# Refining a Nanobody Against a Bacterial Transcriptional Regulator

The target is a transcriptional regulator from Pseudoroseomonas vastitatis, and the chain shown may be only one domain of it. The binder is a nanobody. Residues are numbered sequentially along each chain.

Target sequence: MKLTGQQLRAARAMLQWSAGTLAERSEVSLATIQRAEKKDGPVSMMPANERAIRATLEAAGIRFLPDGCVCPPKREEP

Starting nanobody: QVQLVETGGGLVQPGGSLRLSCTASGFTGRIRFMTWYRQAPGKQRELVAVIWPADNGTNYTDSVRGRFTISRDNTKNMVYLQMNSLKPEDTAVYYCNVNGGSSWGQGTQVTVSS

Backbone model:
């Protein structure tokens, strides 16, 4: 499933990351991330950049569900 | 291609400490992040900790925050997990991973029991 700009904004908000932090940690340019976040629909970027961004967000605990929902890191249950 | 070797596991009493190590070899690309995961019997594999070399940032799942410390050796493709104040619920096989890739090692067993 292709990432959307809405998902990208939501994931960053959940992590409290700036677009600059995402750019640094995914090694995708800030301009590319900002452009992708301007629209709500599927991102327009090279597949390698999309994969790097998704993997970076998942390593921070973000979960992308099949219905397009974005979930924050799970909390430990007692 | 990519080979991950986890070491340092063992049997320890509650409150004890262990230091896990992970060596990544055969990796030819740029390391964006390194992670530790764990899988307890009957449970799904879960993220434990992550480190980003670019800014030395780290993050932890809530259940280990303040007890575990992830670190890396800048001159080697090695990542460590210092585990303090261990609890029985930390019992699991621990795995490291690079860049969210599909390669996995054998893992190292950590058992916390009295």
């Amino acid at each position: 499933m292709k990432l959307t700009g809405q998902q990208l904004r939501a994931a960053r908000a959940m992590l409290q990351w700036s677009a600059g932090t995402l750019a640094e940690r995914s090694e995708v340019s800030l301009a590319t991330i900002q452009r992708a976040e301007k629209k709500d629909g599927p991102v327009s970027m090279m597949p390698a950049n999309e994969r790097a961004i998704r993997a970076t967000l998942e390593a921070a605990g973000i979960r992308f569900l099949p219905d397009g929902c974005v979930c924050p890191p799970k909390r430990e249950e007692p | 291609q990519v080979q991950l070797v986890e070491t340092g596991g063992g049997l320890v009493q509650p409150g004890g400490s262990l230091r896990l190590s992970c060596t990544a070899s055969g990796f030819t690309g740029r390391i964006r992040f390194m992670t530790w995961y764990r899988q307890a019997p009957g449970k799904q594999r879960e993220l434990v900790a992550v480190i980003w070399p670019a800014d030395n940032g780290t993050n932890y799942t809530d259940s280990v925050r303040g007890r575990f410390t992830i670190s890396r050796d800048n001159t080697k493709n090695m990542v460590y997990l210092q585990m303090n104040s261990l609890k029985p619920e930390d019992t699991a096989v621990y795995y490291c991973n690079v860049n969210g890739g599909s390669s996995w090692g054998q893992g190292t067993q950590v058992t916390v029991s009295s």

The structures and binding verdicts described here all come from computational prediction; none has been measured.

In the starting model, the nanobody sits on an alanine-rich helical surface with charged residues around it. In CDR1, the binder's F33 packs on the target's A55, T56 and A59, R32 reaches S26, E27 and A52, and R30 forms a salt bridge with E27. In CDR2, V50 packs on A59, W52 covers W17, R25 and A60, and A54 packs on E24. D55 pairs with the target's R25 but lies close to E24, which has the same charge. Two framework residues complete the edge: D62 forms a salt bridge with R75, and S63 hydrogen-bonds to E76.

Each trial changes one or more binder residues in the current lead, and a variant replaces that lead only if it is predicted to bind better.

## Trial 1: R32W + N59Q

Two substitutions are made. R32 in CDR1 packs on the target's S26, E27 and A52, while N59 in CDR2 only grazes A60. W32 would exchange a positive charge for a large aromatic ring, and Q59 would lengthen a polar side chain.

The pair is predicted to diminish binding severely, and the starting design remains the current lead. The model places the variant too uncertainly for its new contacts to be read. Tryptophan's bulk may be hard to fit at position 32, but the two changes cannot be separated.

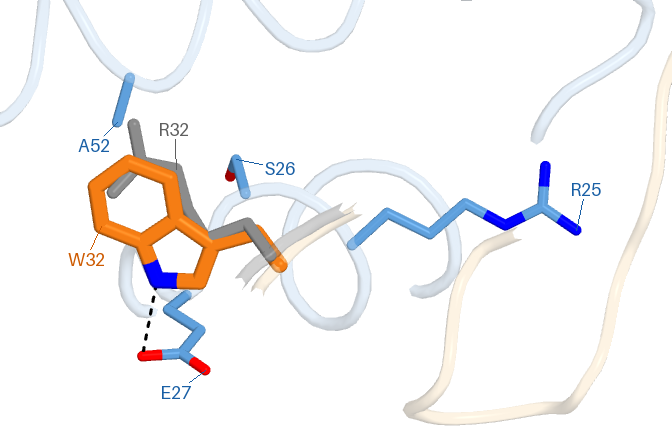
R32W near the target's R25, S26, E27 and A52, with the old side chain in gray, the new one in orange and the target's residues in blue. Throughout, dashed lines are the polar contacts of just the one model drawn; the description keeps to bonds found in a majority of the models.

## Trial 2: R32P + F33L + D55L

This trial changes three contact residues. R32 packs on S26, E27 and A52; F33 packs on A55, T56 and A59; and D55 forms the salt bridge with the target's R25. P32 and L33 are smaller than the residues they replace, and L55 carries no charge.

The triple variant is expected to be a much weaker binder, so the lead stands. No reliable placement emerges. Losing the charge that pairs with R25 is one plausible cause among three.

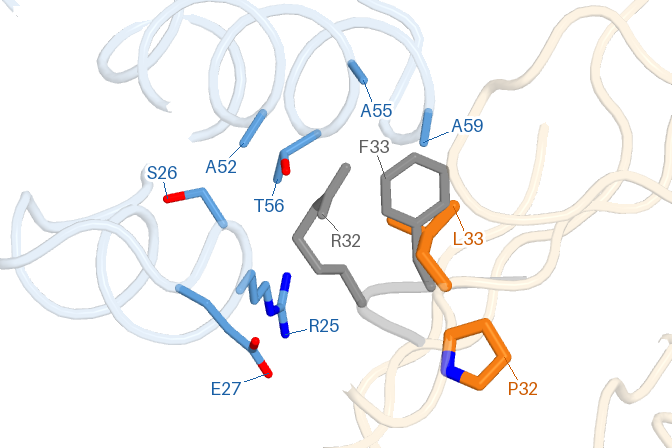
F33L and R32P laid onto the earlier design's pose, near the target's R25, S26, E27, A52, A55, T56 and A59.

## Trial 3: R30Q + I31L + F33Y

All three substitutions fall in CDR1. R30 forms a salt bridge with the target's E27, I31 scarcely meets that same residue, and F33 packs on A55, T56 and A59. Q30 is neutral, L31 stays greasy, and Y33 adds a hydroxyl to the ring.

The combination is predicted to impair binding, though less drastically than the earlier trials, and the lead is kept. Q30 still packs on E27 and hydrogen-bonds to it, but the salt bridge is gone. Y33 no longer packs on T56, and the unchanged R32 loses A52. Tyrosine's added polarity may suit the alanine-rich surface poorly, although the trial does not isolate it.

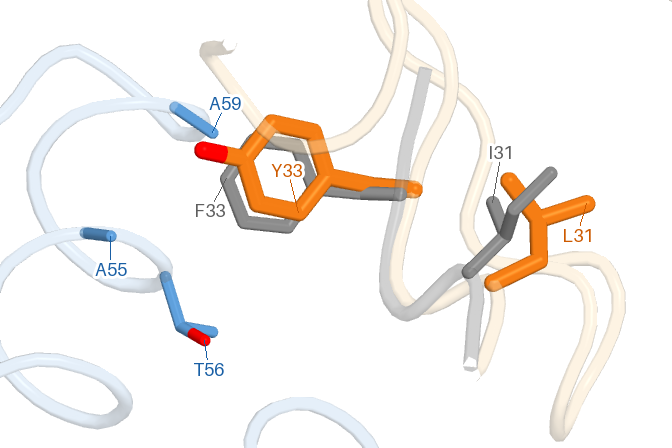
F33Y and I31L near the target's A55, T56 and A59.

## Trial 4: F33M + D55L

F33, packed on A55, T56 and A59, becomes the flexible, nonpolar M33. D55, the partner of the target's R25, becomes the uncharged L55.

Together they are predicted to diminish binding by a wide margin, leaving the lead unchanged. The modelled position is again unreliable. The lost negative charge at position 55 is a reasonable suspect, but this trial alone cannot clear M33.

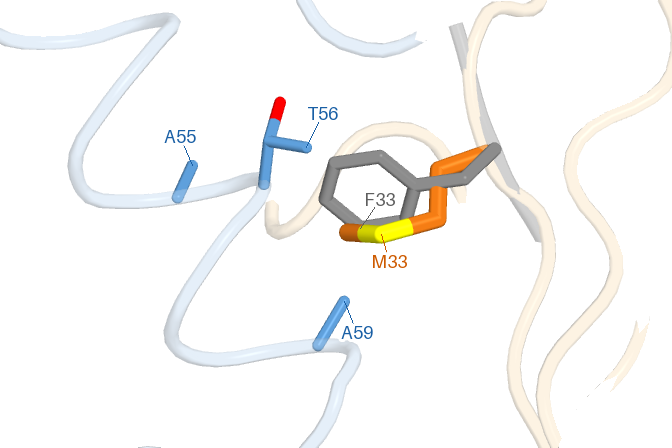
F33M laid onto the earlier design's pose, near the target's A55, T56 and A59.

## Trial 5: D55T + N59Y

Both substitutions are in CDR2. D55 forms a salt bridge with the target's R25 and sits near E24, while N59 just brushes A60. T55 is polar but uncharged, and Y59 is far larger than asparagine.

The double variant is expected to be a far weaker binder and is set aside. No dependable contacts can be described. Threonine cannot replace aspartate's charge, though the bulk of Y59 could be equally to blame.

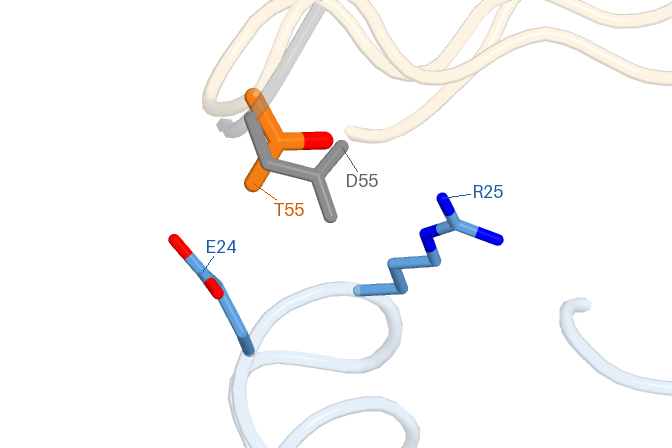
D55T laid onto the earlier design's pose, near the target's E24 and R25.

## Trial 6: F33R + V50T + A54I

F33 packs on A55, T56 and A59, V50 packs on A59, and A54 packs on the target's E24. The replacements bring a positive charge at position 33, a more polar side chain at 50 and a bulkier greasy one at 54.

Binding is predicted to be impaired heavily, and the lead survives. The model offers no trustworthy arrangement. A charged arginine seems a poor replacement for a nonpolar ring facing alanines, but the other two changes may contribute.

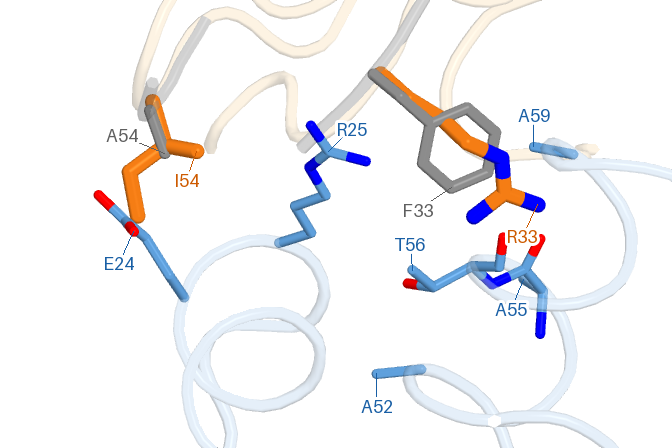
F33R and A54I laid onto the earlier design's pose, near the target's E24, R25, A52, A55, T56 and A59.

## Trial 7: V50P + G101E

V50 in CDR2 packs on the target's A59. G101 in CDR3 has no steady contact with the target. P50 is compact and rigid, while E101 introduces a negative charge.

This pair is predicted to improve binding, and it becomes the current lead. P50 keeps the packing on A59, and E101 still makes no steady contact. Elsewhere, W52 now also packs on A59, N59 hydrogen-bonds to the backbone of A60, and D62 does the same to the backbone of E76; D55 no longer packs on E24. The added contacts fit the gain, but do not show which substitution produces it.

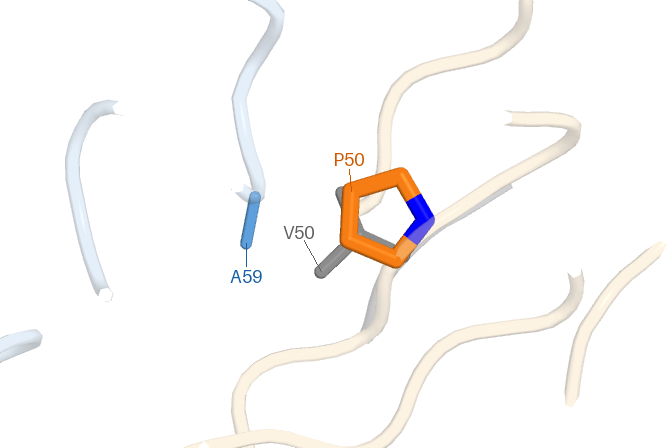
V50P near the target's A59.

## Trial 8: R30T

R30 packs on the target's E27 and forms a salt bridge with it. T30 is shorter and uncharged.

The change is expected to leave binding about where it was, so the lead is retained. T30 still packs on E27 without the salt bridge. That charge pair, at the interface's edge, may therefore contribute little overall.

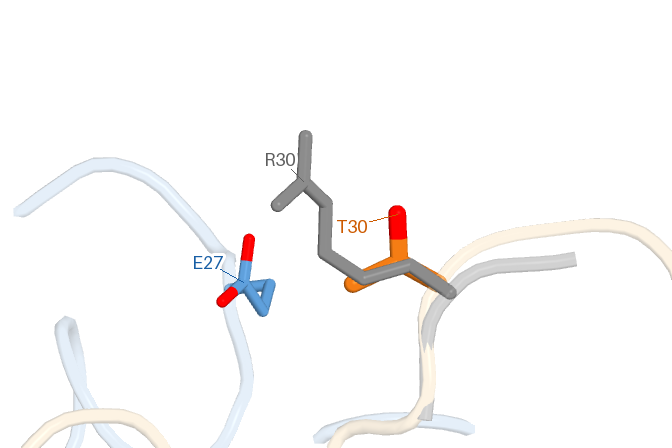
R30T near the target's E27.

## Trial 9: I31L + F33R + N99H

I31 barely meets the target's E27, F33 packs on A55, T56 and A59, and N99 in CDR3 lightly touches A55. L31 is a modest change, R33 adds a charge, and H99 adds a larger ring.

The variant is predicted to bind much more weakly, and the lead holds. Its contacts cannot be read with confidence. Placing a charge against the alanine-rich surface is a likely problem, as in the earlier F33R trial, but neither trial tests it alone.

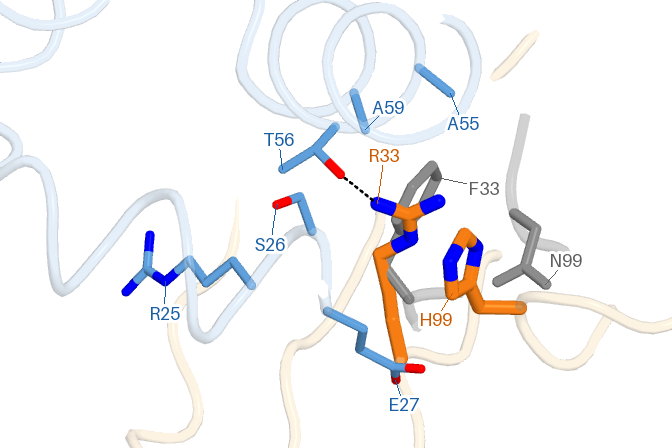
F33R and N99H near the target's R25, S26, E27, A55, T56 and A59.

## Trial 10: F33W

Here F33, packed on the target's A55, T56 and A59, changes alone. W33 remains aromatic but is larger.

This single substitution is predicted to diminish binding strongly and is not carried forward. W33 keeps all three contacts, yet neighbouring R32 loses its packing on S26 and A52. The extra bulk probably disturbs the surroundings more than it helps.

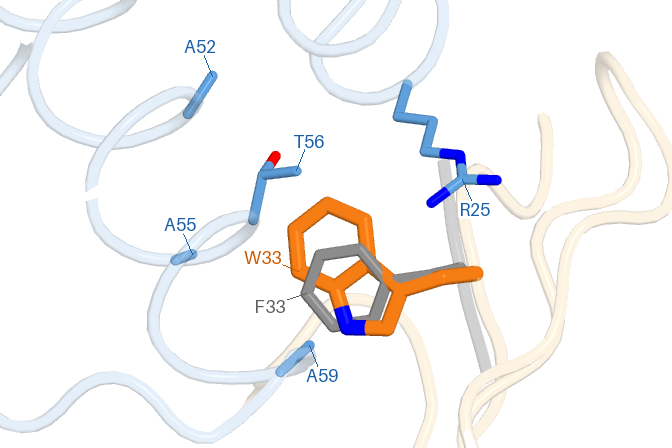
F33W near the target's R25, A52, A55, T56 and A59.

## Trial 11: R30G + F33I + D55T

R30 packs on and pairs with the target's E27, F33 covers A55, T56 and A59, and D55 packs on and pairs with R25. G30 removes a side chain, I33 is greasy but branched, and T55 has no charge.

The triple variant is expected to be a markedly weaker binder, so the lead stays. No firm placement is available. Both salt bridges lose their binder partner; since R30T costs little, the loss at position 55 is the more suspect of the two.

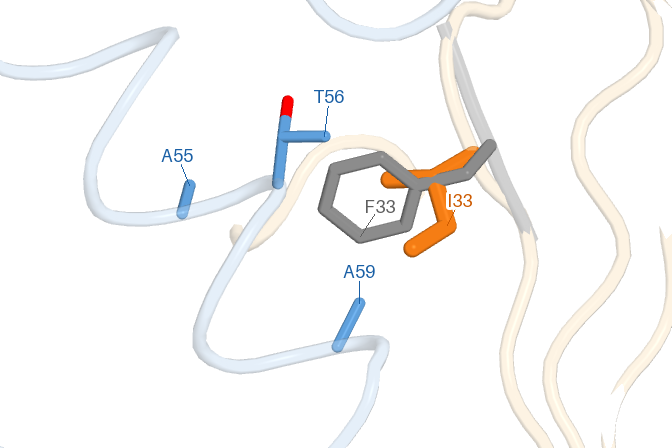
F33I laid onto the earlier design's pose, near the target's A55, T56 and A59.

## Trial 12: F33H + D55I

F33 packs on the target's A55, T56 and A59, while D55 forms a salt bridge with R25. H33 is a more polar ring, and I55 is greasy and uncharged.

Together they are predicted to impair binding greatly, and the lead does not change. The new contacts remain unresolved. Polarity at 33 and the missing charge at 55 could each contribute.

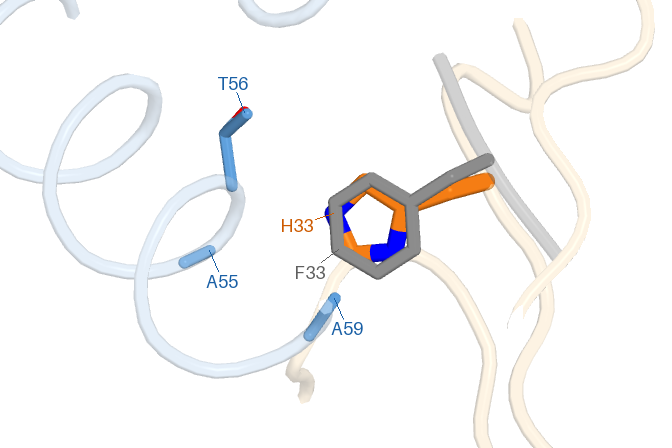
F33H near the target's A55, T56 and A59.

## Trial 13: F33M

F33 still packs on the target's A55, T56 and A59. M33, previously seen only alongside D55L, is now tested alone.

It is predicted to boost binding and becomes the current lead. M33 retains all three contacts, and the framework residue L47 gains packing on A59. A flexible, nonpolar chain appears to suit these small residues. The result also casts more suspicion on D55L in the earlier pair, although the lead was different then.

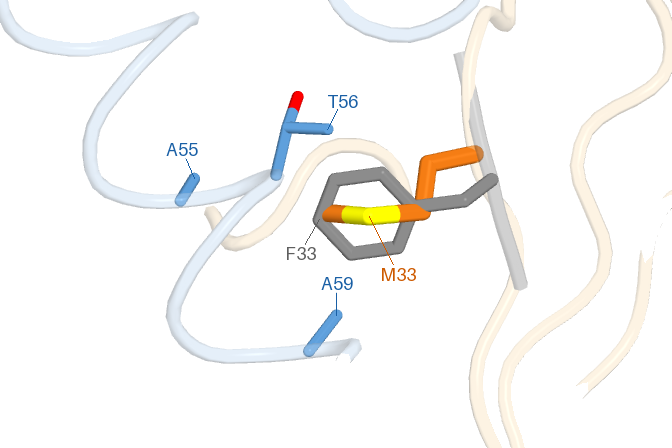
F33M near the target's A55, T56 and A59.

## Trial 14: R32Y + W52F + P53Y

R32 packs on the target's S26, E27 and A52. W52 packs on W17, R25, T56, A59 and A60, and P53 has no steady contact. Y32 is aromatic and neutral, F52 is smaller than tryptophan, and Y53 is larger than proline.

The trio is expected to be a stronger binder and takes over as the current lead. Y32 preserves all three contacts, F52 keeps W17, R25 and T56 but gives up A59 and A60, and Y53 still has no steady contact. D55 no longer packs on R25, though their salt bridge remains. The contacts do not explain the gain or divide it among the three.

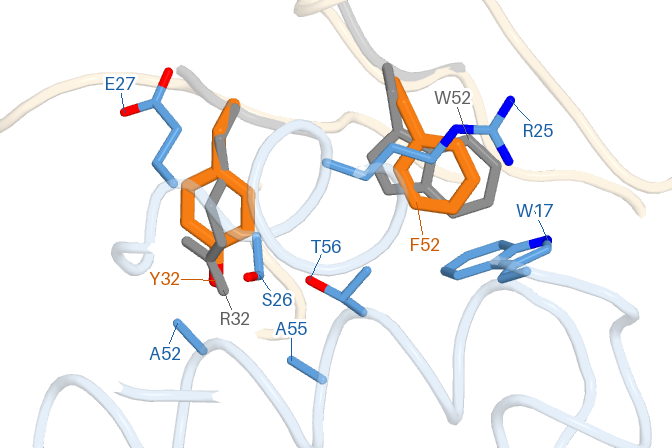
R32Y and W52F near the target's W17, R25, S26, E27, A52, A55 and T56.

## Trial 15: Y32N + M33E

Y32 packs on the target's S26, E27 and A52, and M33 on A55, T56 and A59. N32 is smaller and more polar, while E33 carries a negative charge.

The pair is predicted to diminish binding drastically and is dropped. The model gives no settled position. Both changes put polarity where nonpolar packing had been, so either could be responsible.

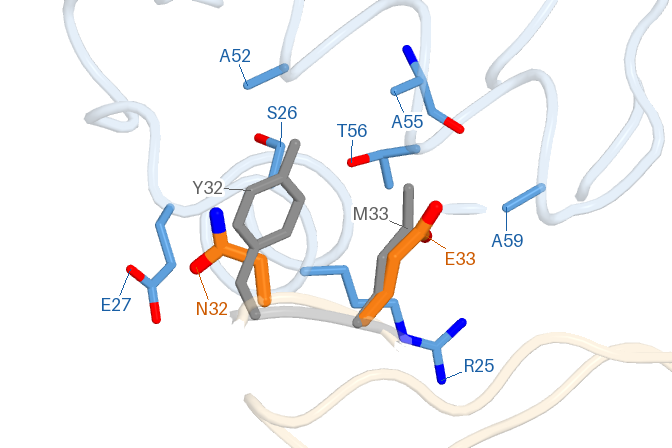
Y32N and M33E laid onto the earlier design's pose, near the target's R25, S26, E27, A52, A55, T56 and A59.

## Trial 16: Y32E

Y32, again packed on the target's S26, E27 and A52, changes alone to the negatively charged E32.

It is predicted to impair binding severely, and the lead remains. The binder shifts to a different pose, where E32 packs on the target's A10, C69 and V70 and hydrogen-bonds to the backbone of V70. Repulsion from the target's E27 may disfavor the original arrangement.

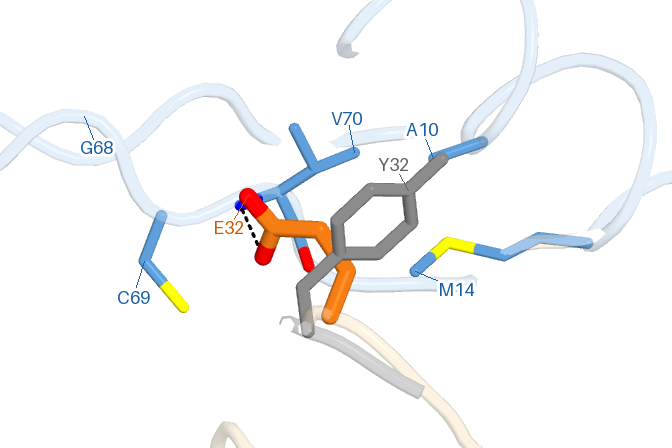
Y32E in the new pose with the old binder laid onto it, near the target's A10, M14, G68, C69 and V70.

## Trial 17: M33F

This trial restores the original residue at position 33. M33 packs on the target's A55, T56 and A59, and F33 returns the aromatic ring.

The reversal is expected to produce a much weaker binder, so M33 stays. F33 makes the same three contacts, and F52 even gains packing on A59, but Y32 loses S26. Methionine's flexibility may fit better beside the present neighbours, though the contact changes are small for so large a drop.

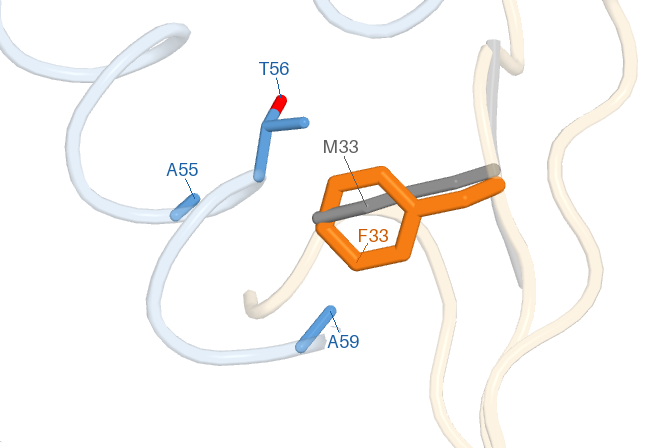
M33F near the target's A55, T56 and A59.

## Trial 18: D55W

D55 forms a salt bridge with the target's R25 while remaining near the like-charged E24. W55 replaces that small acid with a large, neutral aromatic.

The change is predicted to diminish binding sharply, leaving the lead in place. The modelled binder adopts another pose, with W55 packing on the target's R63, C71 and R75. Loss of the charge pair, added bulk or both could explain the shift.

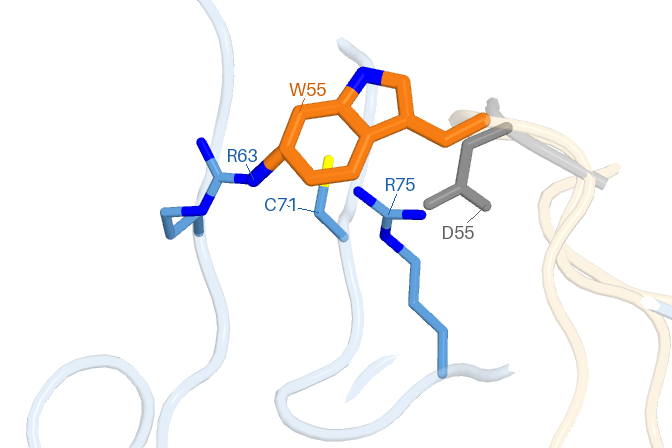
D55W in the new pose with the old binder laid onto it, near the target's R63, C71 and R75.

## Trial 19: R30K

R30 forms a salt bridge with the target's E27. K30 keeps the positive charge on a different side chain.

Predicted binding is essentially unchanged, so the lead keeps R30. K30 maintains the salt bridge and also packs on E27. The similar result fits the conserved charge.

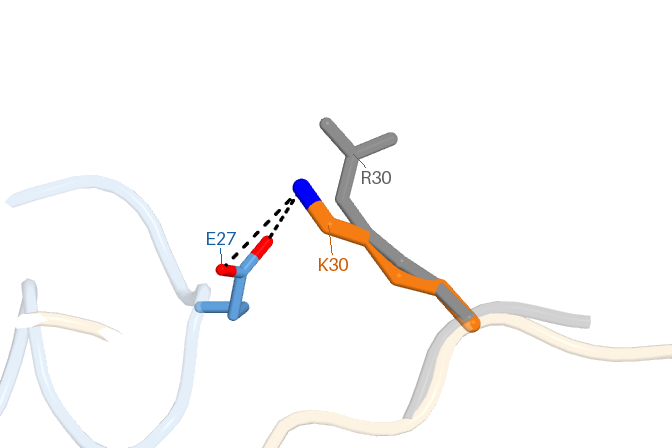
R30K near the target's E27.

## The best design

The best design overall is the lead set in trial 14. It carries R32Y, F33M, V50P, W52F, P53Y and G101E, and is predicted to bind far better than the starting nanobody.

Final nanobody: QVQLVETGGGLVQPGGSLRLSCTASGFTGRIYMMTWYRQAPGKQRELVAPIFYADNGTNYTDSVRGRFTISRDNTKNMVYLQMNSLKPEDTAVYYCNVNGESSWGQGTQVTVSS

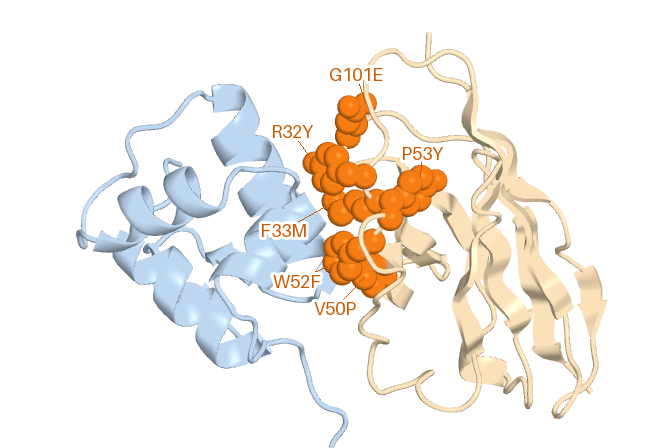
The whole final complex, with the target in pale blue, the binder in pale orange and the side chains that differ from the start as orange spheres.

## What this target wants from a binder

The predictions favor a nonpolar center with a well-placed acid beside it. Position 33 faces the target's A55, T56 and A59, and methionine is the best supported choice there: it gains on replacing phenylalanine, and the reversal loses heavily. Tryptophan alone also fails. Charged or more polar replacements fare badly too, but only in combinations, as do leucine and isoleucine.

Position 32 covers S26, E27 and A52. Tyrosine belongs to a successful trio, whereas glutamate alone is strongly disfavored, consistent with avoiding negative charge near E27. At position 55, keeping aspartate to pair with R25 is the safest course. Every replacement tried there loses badly, though only tryptophan is tested alone.

Proline at 50 and phenylalanine at 52 are compatible with good packing on the target, but each arrives with other substitutions, so its own value is unproven. Position 30 is more forgiving: threonine and lysine each perform about as well as arginine, so a salt bridge to E27 seems optional. The broader lesson is that keeping the same contacts is not enough; a side chain must also leave its neighbours well placed.